# Mutating an antibody against a colicin D immunity domain

Our target was the colicin D immunity protein domain-containing protein from Mycolicibacterium.

Target sequence: MIDHEKRLPDIFVYTDLIDRFIENSITASEFESAFLRAIKQEQRILGNPVYPILQELFEDTDAYVSDPSLRTEPEDLDDEQLRACARRARQALREVGYL

Starting antibody Fv, numbered sequentially along each chain: VH: EVQLVESGGGLVQPGGSLRLSCAASGFKFSRSLMNWVRQAPGKGLEWVGEIYAKFFKYTTHYAESVKGRFTISRDDSKNSLYLQMNSLKTEDTAVYYCARLGDYKVTGRGLKSLDSPWGQGTTVTVSS VL: DIVMTQTPLSLSVTPGQPASISCKSSQSLTAGNGRTFFNWVLQKPGQSPQRLIYEASKRDSGVPDRFSGSGSGTDFTLKISRVEAEDVGVYYCMQDLYIPTFGQGTKLEIK

A model of the two together, with the target as the first chain:
Amino acid sequence: MIDHEKRLPDIFVYTDLIDRFIENSITASEFESAFLRAIKQEQRILGNPVYPILQELFEDTDAYVSDPSLRTEPEDLDDEQLRACARRARQALREVGYL
Amino acid sequence: EVQLVESGGGLVQPGGSLRLSCAASGFKFSRSLMNWVRQAPGKGLEWVGEIYAKFFKYTTHYAESVKGRFTISRDDSKNSLYLQMNSLKTEDTAVYYCARLGDYKVTGRGLKSLDSPWGQGTTVTVSS
Amino acid sequence: DIVMTQTPLSLSVTPGQPASISCKSSQSLTAGNGRTFFNWVLQKPGQSPQRLIYEASKRDSGVPDRFSGSGSGTDFTLKISRVEAEDVGVYYCMQDLYIPTFGQGTKLEIK
């Protein structure tokens, strides 16, 4: 049987990373590396339920600075600020029907 | 105020090429999902293609009817969207609009639809 | 692609009377918590398209309250409680769940 129609794309690669980070199963640095890599490799048509959520979390993750001595700008995020961003992304994904 | 202005339309022969431009102002163009939509004379609206923002490497998608012949690009430093049309056919004759369609932002209360501006259009005529 | 099918394709209405336009999508446009990726777009004679309704039922800025949108899933309706002369034009439904697609349009005329 060929599945030729989907309601929402399978985004397990992102939800898995988000959940692991929220639950402290991976560190903020590990989340940053894996999430940015997943985004850079993404070529699917994700649609509007997902695209703006991933875009915002990408922008947040790009602002994260793992080394406290390198956090020199007001917009730089620490580990717990990034975790708050991930929780916000998770809630937005729930709103559109994931999780 | 939010504004989109298309330009570059004109008369071209079948097999020819034409480049359309769209100048944007009044919104954060660099994060916006931008679209080209066309309307043949007396016909309905037909989506032509889209281009994502930089975070998705400016990935583009096209309607099957134009795939391989049309290329969308953008220059975020100039707030400009482009449509390069090659190997034009008479059925490409239309008014071409640039538009922000399906653009959303995340708020503390979930997703919120953003304004959906359309330009005034630029006319492309493909005729011998 | 998600196919959007409008009915009727043409509508002739006496001023002051109600009008109703239906649109069906080939798949659900409603996400889990009820967010619906469905829009109505109006193109008045000689003008570019403009969004009228977003998220199925929310009026865009400046849209009179005689316009109301409803529906979820695959079935959507635009109602005009009292048609006025300025309402003439072509009404398109449009989904923005994925690659945007439009219905065929409904031409509204005053008889």
């Amino acid at each position: 049987m060929i599945d030729h129609e989907k309601r929402l794309p399978d985004i397990f690669v992102y939800t898995d990373l988000i959940d692991r980070f929220i639950e402290n199963s991976i560190t903020a640095s590990e989340f940053e590396s894996a999430f940015l890599r997943a985004i850079k490799q993404e070529q699917r048509i994700l649609g509007n339920p997902v695209y703006p959520i991933l875009q915002e979390l990408f922008e947040d993750t790009d602002a994260y600075v793992s080394d406290p001595s390198l956090r020199t700008e007001p917009e730089d995020l620490d580990d717990e600020q990034l975790r708050a961003c991930a929780r916000r992304a998770r809630q937005a994904l729930r709103e559109v029907g994931y999780l | 105020e939010v504004q989109l202005v298309e330009s570059g339309g004109g008369l071209v022969q079948p097999g020819g090429s034409l480049r359309l431009s769209c100048a944007a102002s009044g919104f954060k163009f660099s994060r916006s999902l931008m679209n080209w939509v066309r309307q043949a004379p007396g016909k309905g609206l037909e989506w032509v293609g889209e281009i994502y923002a930089k975070f998705f490497k400016y990935t583009t998608h096209y309607a099957e009817s134009v795939k391989g012949r049309f290329t969308i690009s953008r220059d975020d430093s100039k707030n400009s969207l482009y449509l390069q049309m090659n190997s034009l056919k008479t059925e490409d004759t239309a008014v071409y609009y640039c538009a922000r369609l399906g653009d959303y932002k995340v708020t503390g209360r979930g997703l919120k639809s953003l304004d959906s501006p359309w330009g005034q259009g630029t006319t492309v005529t493909v005729s011998s | 692609d998600i196919v959007m099918t409008q009915t009727p394709l043409s509508l002739s209405v006496t001023p002051g009377q109600p009008a109703s336009i239906s649109c069906k999508s080939s798949q659900s446009l409603t996400a889990g918590n009820g967010r619906t990726f469905f829009n109505w777009v109006l193109q008045k004679p000689g003008q570019s398209p403009q969004r009228l309704i977003y998220e199925a039922s929310k009026r865009d800025s400046g849209v009179p309250d005689r316009f109301s949108g409803s529906g979820s899933g695959t079935d959507f309706t635009l109602k005009i409680s009292r048609v006025e002369a300025e309402d003439v034009g072509v009404y398109y439904c449009m989904q923005d769940l994925y690659i945007p697609t439009f219905g065929q349009g409904t031409k509204l005329e005053i008889k």

Every structure and outcome here was predicted by computation, and none was confirmed by experiment.

## Heavy-chain Arg31Ser and Lys105Thr, light-chain Gly32Ser

We began with heavy-chain Arg31, whose backbone hydrogen-bonded to target Gln55, and Lys105, which grazed target Pro52. Light-chain Gly32 shared a backbone hydrogen bond with target Val96.

As a result of these mutations, predicted affinity fell sharply. The variant could not be placed reliably on the target, so its contacts offered no explanation.

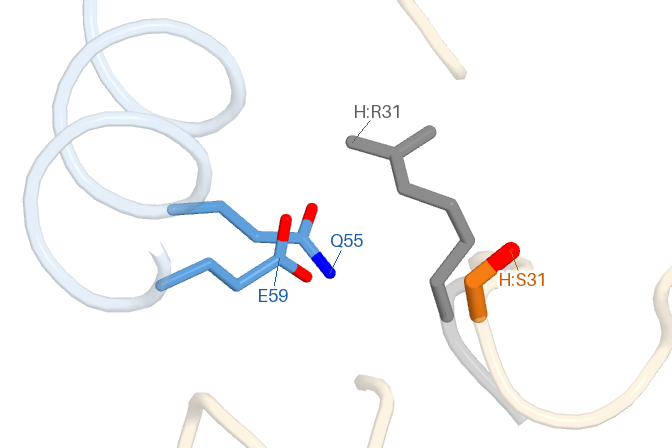
Heavy-chain Arg31Ser, overlaid on the earlier pose, with the old side chain gray, the new one orange, and target Gln55 and Glu59 blue. These views use one predicted model apiece and draw its polar contacts as dashes; only those that persist from model to model count as bonds in the text.

## Heavy-chain Phe56His, light-chain Leu97Ile

Heavy-chain Phe56 rested against target Ile39, Glu42, Leu46 and Tyr51, while light-chain Leu97 bonded backbone to backbone with target Asn48.

The prediction, in short, was a large setback, and the starting design remained the current lead. No dependable binding arrangement emerged, though polar histidine may have suited that largely hydrophobic patch poorly.

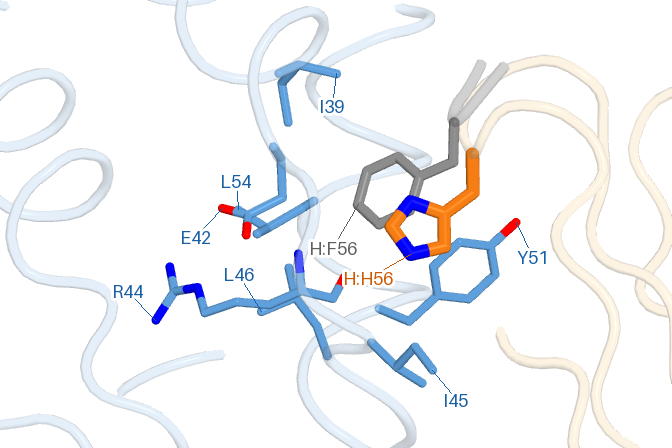
Heavy-chain Phe56His near target Ile39, Glu42, Leu46 and Tyr51.

## Heavy-chain Ala53Thr and Phe56Met

This variant changed the same phenylalanine along with heavy-chain Ala53, whose backbone hydrogen-bonded to target Tyr51.

Binding improved in the prediction, and the variant became the current lead. The threonine hydrogen-bonded to target Gln55, and the methionine lay against target Ile45, Leu46 and Tyr51. An added hydroxyl, a flexible hydrophobic side chain, or both could have helped.

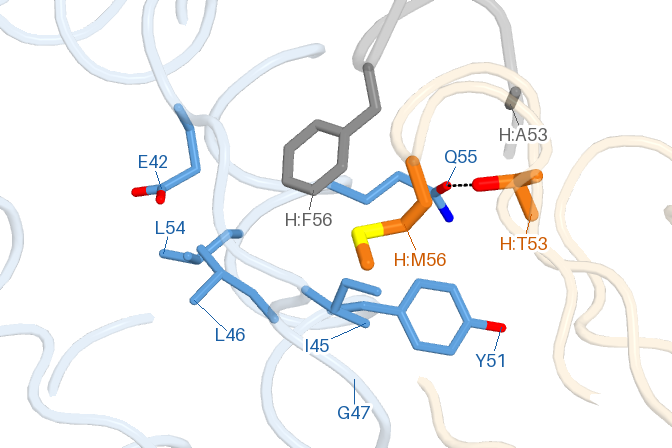
Heavy-chain Ala53Thr and Phe56Met with target Ile45, Leu46, Tyr51 and Gln55.

## Heavy-chain Asp103Met, light-chain Gln27Asp

Heavy-chain Asp103 hydrogen-bonded to target Tyr51, and light-chain Gln27 only brushed target Arg7.

According to the model, the pair severely impaired recognition. The new aspartate formed a salt bridge with target Arg7, but the methionine found no lasting partner. A gain at the edge apparently could not offset losing a central polar residue.

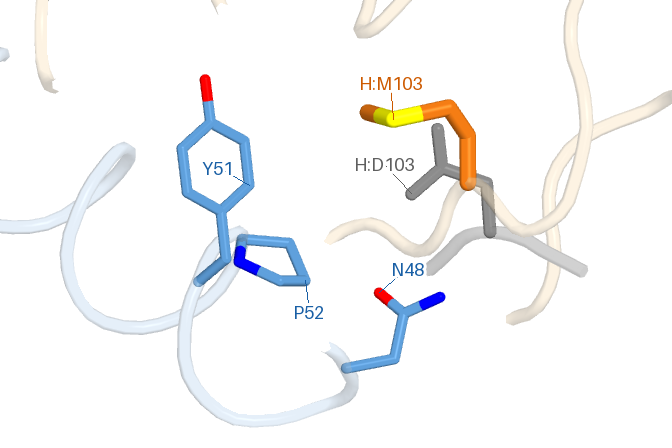
Heavy-chain Asp103Met beside target Asn48, Tyr51 and Pro52.

## Heavy-chain Tyr52Glu, Phe55Tyr and Asp103Asn

In the heavy chain, Tyr52 touched target Gly47 and Tyr51, Phe55 nestled among target Ile39, Leu54, Gln55 and Phe58, and Asp103 still bonded to target Tyr51.

What happened to predicted binding was that it went far down. The complex was too uncertain to interpret, but a new charge and hydroxyl may have been costly to bury.

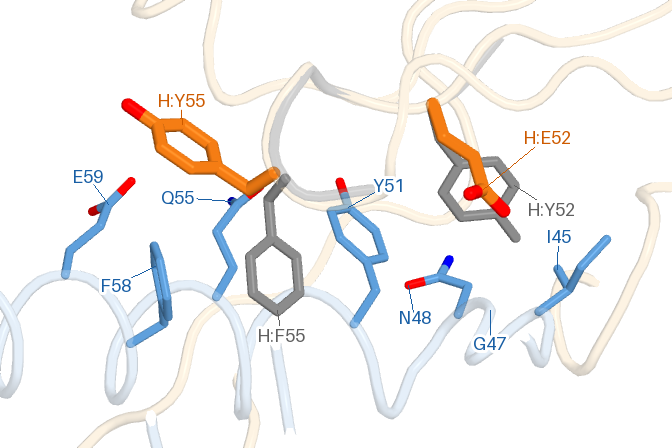
Heavy-chain Tyr52Glu and Phe55Tyr, overlaid on the earlier pose, near target Gly47, Tyr51 and Phe58.

## Heavy-chain Arg31Ser and Tyr52Arg

In the current lead, heavy-chain Arg31 formed a salt bridge with target Glu59, and heavy-chain Tyr52 leaned on target Gly47 and Tyr51.

Computed against that lead, the outcome was positive, and both mutations were carried forward. The antibody shifted. The serine hydrogen-bonded to target Glu59 and, through its backbone, Gln55, while the new arginine bonded to target Leu46's backbone and stayed against Tyr51. Heavy-chain Lys28 took over the salt bridge, although heavy-chain Asp103 lost its hydrogen bond. Arg31Ser had already appeared in a losing variant, so its context probably mattered.

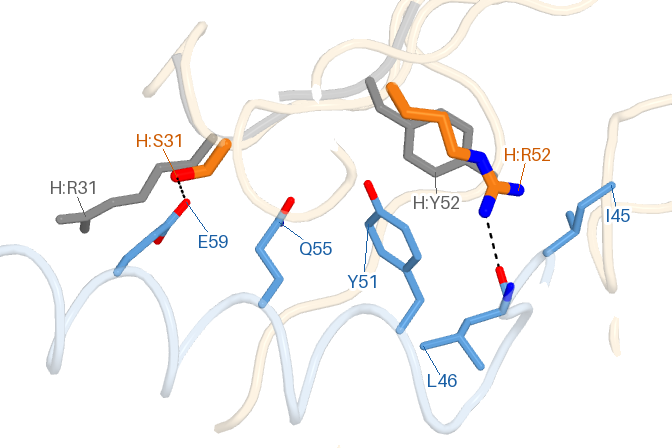
Heavy-chain Arg31Ser and Tyr52Arg with target Leu46, Tyr51, Gln55 and Glu59.

## Heavy-chain Thr53Ser, light-chain Gly32Ser and Tyr98Phe

Heavy-chain Thr53 hydrogen-bonded to target Tyr51 and Gln55 and pressed against the latter. Light-chain Gly32 skimmed target Leu8, Pro49 and Val96, and light-chain Tyr98 touched target Gly47.

With these mutations, expected affinity decreased greatly. Heavy-chain Ser53 kept the hydrogen bonds but lost the packing, while the phenylalanine added contact with target Ile45. Threonine's methyl group may have mattered, though its removal was not tested alone.

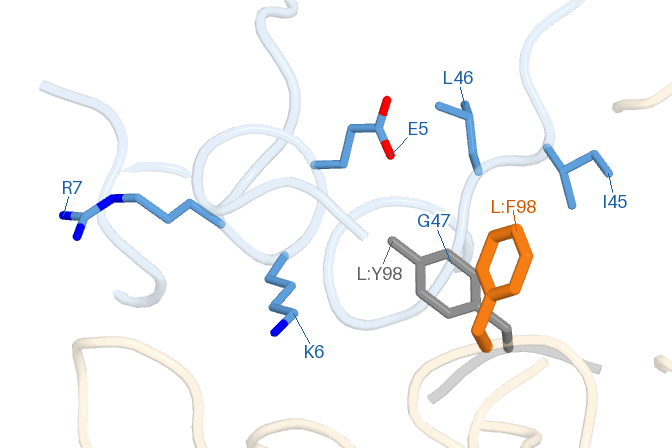
Light-chain Tyr98Phe near target Arg7, Ile45 and Gly47.

## Heavy-chain Ser31Leu and Gly110Asp

Heavy-chain Ser31 bonded to target Gln55 and Glu59, and heavy-chain Gly110 just reached target Glu95.

The computed verdict was a major setback. The antibody moved, the leucine made neither bond, and heavy-chain Lys28 lost its salt bridge. The aspartate held no stable contact. Leucine probably disrupted the polar network, and target Glu95 may have repelled the added acid.

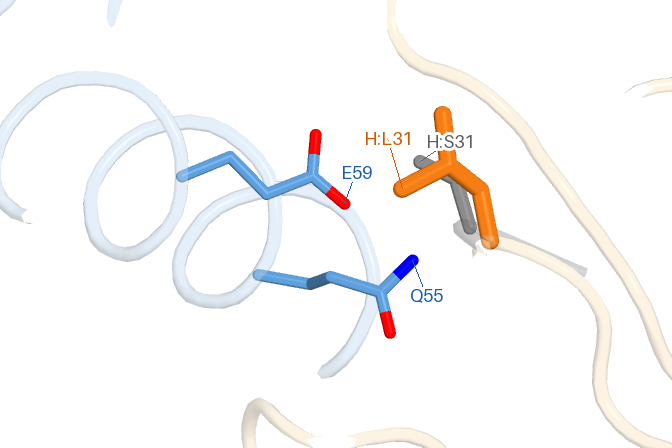
Heavy-chain Ser31Leu beside target Gln55 and Glu59.

## Heavy-chain Arg109Asn, light-chain Phe37Ser and Tyr98Asn

Heavy-chain Arg109 grazed target Glu95. Light-chain Phe37 covered target Asn48 and Pro49, and light-chain Tyr98 met target Gly47.

Modelled binding after these mutations was reduced. Heavy-chain Asn109 remained marginal, and light-chain Asn98 bonded to target Ile45's backbone, but the serine scarcely reached target Asn48. Taking aromatic rings away from this target loop likely cost more than the new bond returned.

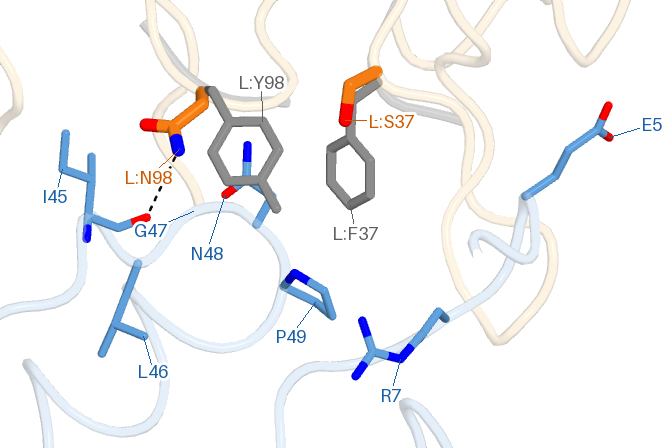
Light-chain Phe37Ser and Tyr98Asn with target Ile45, Gly47, Asn48 and Pro49.

## Heavy-chain Phe55Trp, light-chain Gln27Trp

Heavy-chain Phe55 sat among target Ile39, Tyr51, Leu54, Gln55 and Phe58. Light-chain Gln27 had no consistent partner.

Per the model, the tryptophans badly impaired recognition. Light-chain Trp27 reached target Arg7. Heavy-chain Trp55 hydrogen-bonded to target Gln55 but left Tyr51, and heavy-chain Lys28 and Arg52 lost their polar links. The larger ring may have displaced its neighbours.

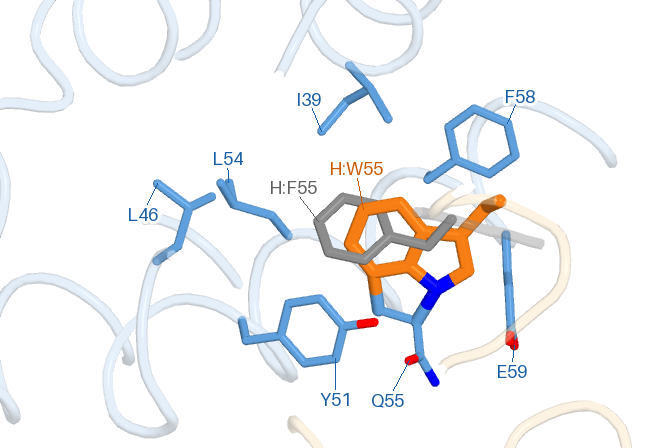
Heavy-chain Phe55Trp among target Ile39, Tyr51, Leu54, Gln55 and Phe58.

## Heavy-chain Leu33Thr and Arg52Gln, light-chain Gly32Met

Heavy-chain Leu33 and Arg52 both contacted target Tyr51, and the arginine also bonded to target Leu46's backbone. Light-chain Gly32 lightly touched target Leu8, Pro49 and Val96.

What we saw was that predicted binding went down. The methionine settled against target Leu8, but the threonine nearly lost target Tyr51, and the glutamine missed the backbone bond. Both heavy-chain replacements were perhaps too short.

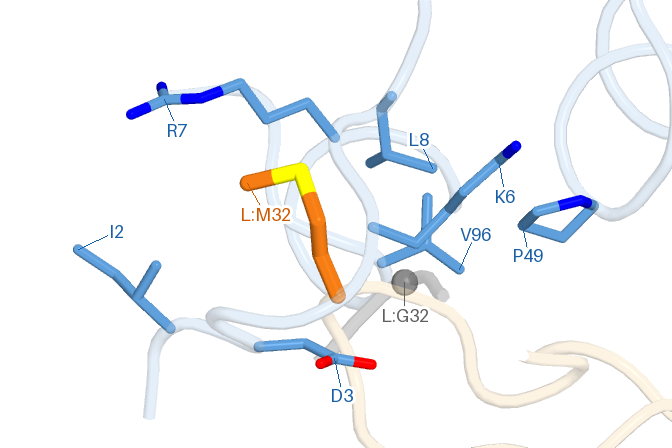
Light-chain Gly32Met near target Leu8, Pro49 and Val96.

## Heavy-chain Arg109Thr, Gly110Val and Ser113Ala

All three sat in the third heavy-chain binding loop, where Arg109 and Gly110 brushed target Glu95 and Ser113 made no persistent contact.

Against the current lead, the computed outcome was favourable, and this variant replaced it. The threonine rested on target Gln91, and light-chain Ile99 regained target Ile45. Neither the valine nor the alanine engaged the target steadily, and some contacts elsewhere disappeared. Contacts thus explained the gain only partly; loop shape may have contributed.

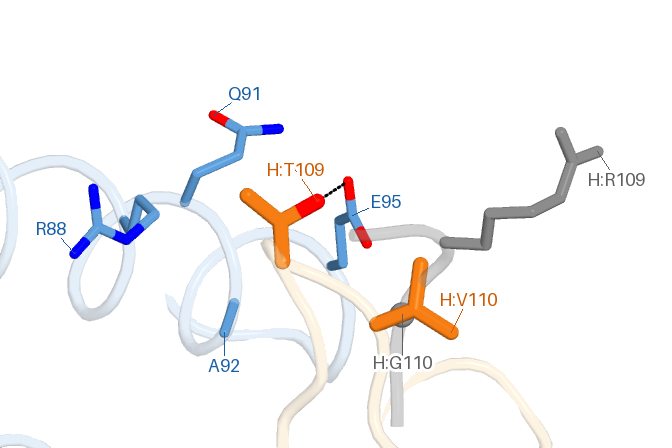
Heavy-chain Arg109Thr and Gly110Val with target Arg88, Gln91, Ala92 and Glu95.

## Heavy-chain Ser116Asp, light-chain Gly32Ser

Heavy-chain Ser116 had no regular target partner, and light-chain Gly32 skimmed target Leu8 and Val96.

As a result of this pair, predicted affinity decreased. Neither replacement made firm contact. Heavy-chain packing increased elsewhere, but light-chain Asn33 lost its backbone bond with target Val96, which may have depended on the neighbouring glycine's flexibility.

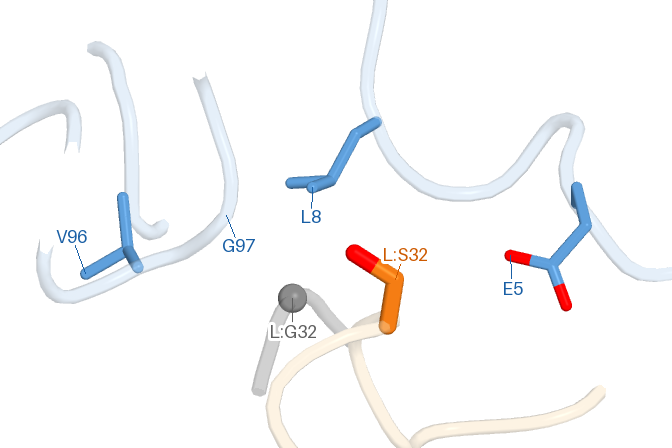
Light-chain Gly32Ser beside target Leu8, Val96 and Gly97.

## Light-chain Gly32Ser and Arg35Leu

The same glycine, at the fringe of target Leu8 and Val96, now changed alongside light-chain Arg35, which no longer held a target contact.

In sum, the model predicted a setback. The leucine stayed unengaged, and the serine bonded to target Val96's backbone, but light-chain Asn33 again lost its own bond there. That repetition strengthened the case for glycine without isolating it.

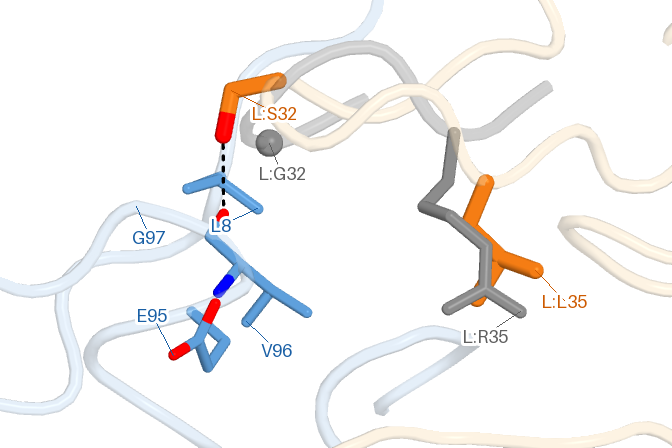
Light-chain Gly32Ser and Arg35Leu near target Leu8, Glu95 and Val96.

## Heavy-chain Ser31Thr and Phe55Ile

Heavy-chain Ser31 bonded to target Gln55 and Glu59, while heavy-chain Phe55 spanned target Ile39, Tyr51, Leu54, Gln55 and Phe58.

Binding afterwards was greatly reduced in the prediction. The isoleucine retained only target Gln55 and Phe58, and both the threonine and heavy-chain Lys28 lacked the earlier bonds to target Glu59. Branched side chains apparently could not reproduce the ring's reach or serine's fit.

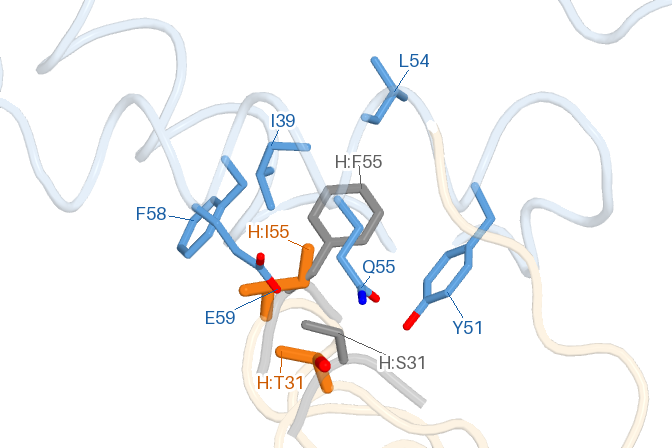
Heavy-chain Ser31Thr and Phe55Ile with target Ile39, Gln55, Phe58 and Glu59.

## Heavy-chain Arg31Ser, Tyr52Arg, Ala53Thr, Phe56Met, Arg109Thr, Gly110Val and Ser113Ala together

The best design carried these mutations with an unchanged light chain, and was predicted to bind far better than the start, through a confidently modelled interface.

Final sequence: VH: EVQLVESGGGLVQPGGSLRLSCAASGFKFSSSLMNWVRQAPGKGLEWVGEIRTKFMKYTTHYAESVKGRFTISRDDSKNSLYLQMNSLKTEDTAVYYCARLGDYKVTGTVLKALDSPWGQGTTVTVSS VL: DIVMTQTPLSLSVTPGQPASISCKSSQSLTAGNGRTFFNWVLQKPGQSPQRLIYEASKRDSGVPDRFSGSGSGTDFTLKISRVEAEDVGVYYCMQDLYIPTFGQGTKLEIK

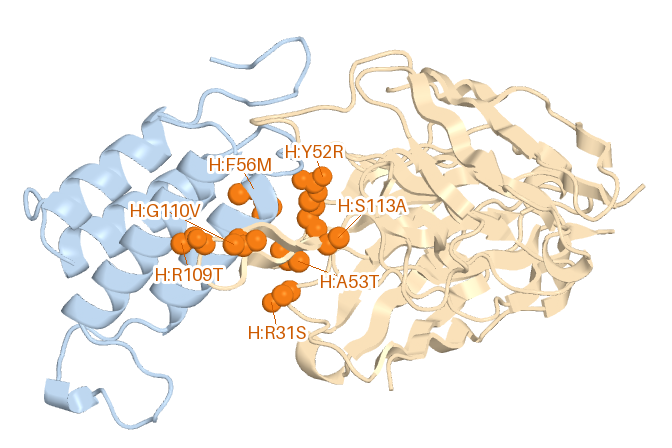
The final complex, with the target pale blue, the antibody pale orange and the mutated side chains as orange spheres.

So what did this target want? Around target Tyr51 and Gln55, the predictions favoured heavy-chain Phe55's ring, hydrophobic Leu33 and Met56, Thr53's hydroxyl and methyl, and a long hydrogen-bond donor in Arg52. Target Glu59 was best served by small, polar heavy-chain Ser31 and positive Lys28.

They also favoured aromatic cover for target Asn48, from light-chain Phe37 and heavy-chain Tyr104, and the heavy-chain loop combining Thr109, Val110 and Ala113 near target Gln91. Light-chain Gly32 seemed best left alone beside target Val96.

They disfavoured variants that resized heavy-chain Phe55, replaced heavy-chain Asp103, put histidine at heavy-chain position 56, or stripped aromatics from the light chain's contact surface. Because mutations always came in groups, each preference remained an inference.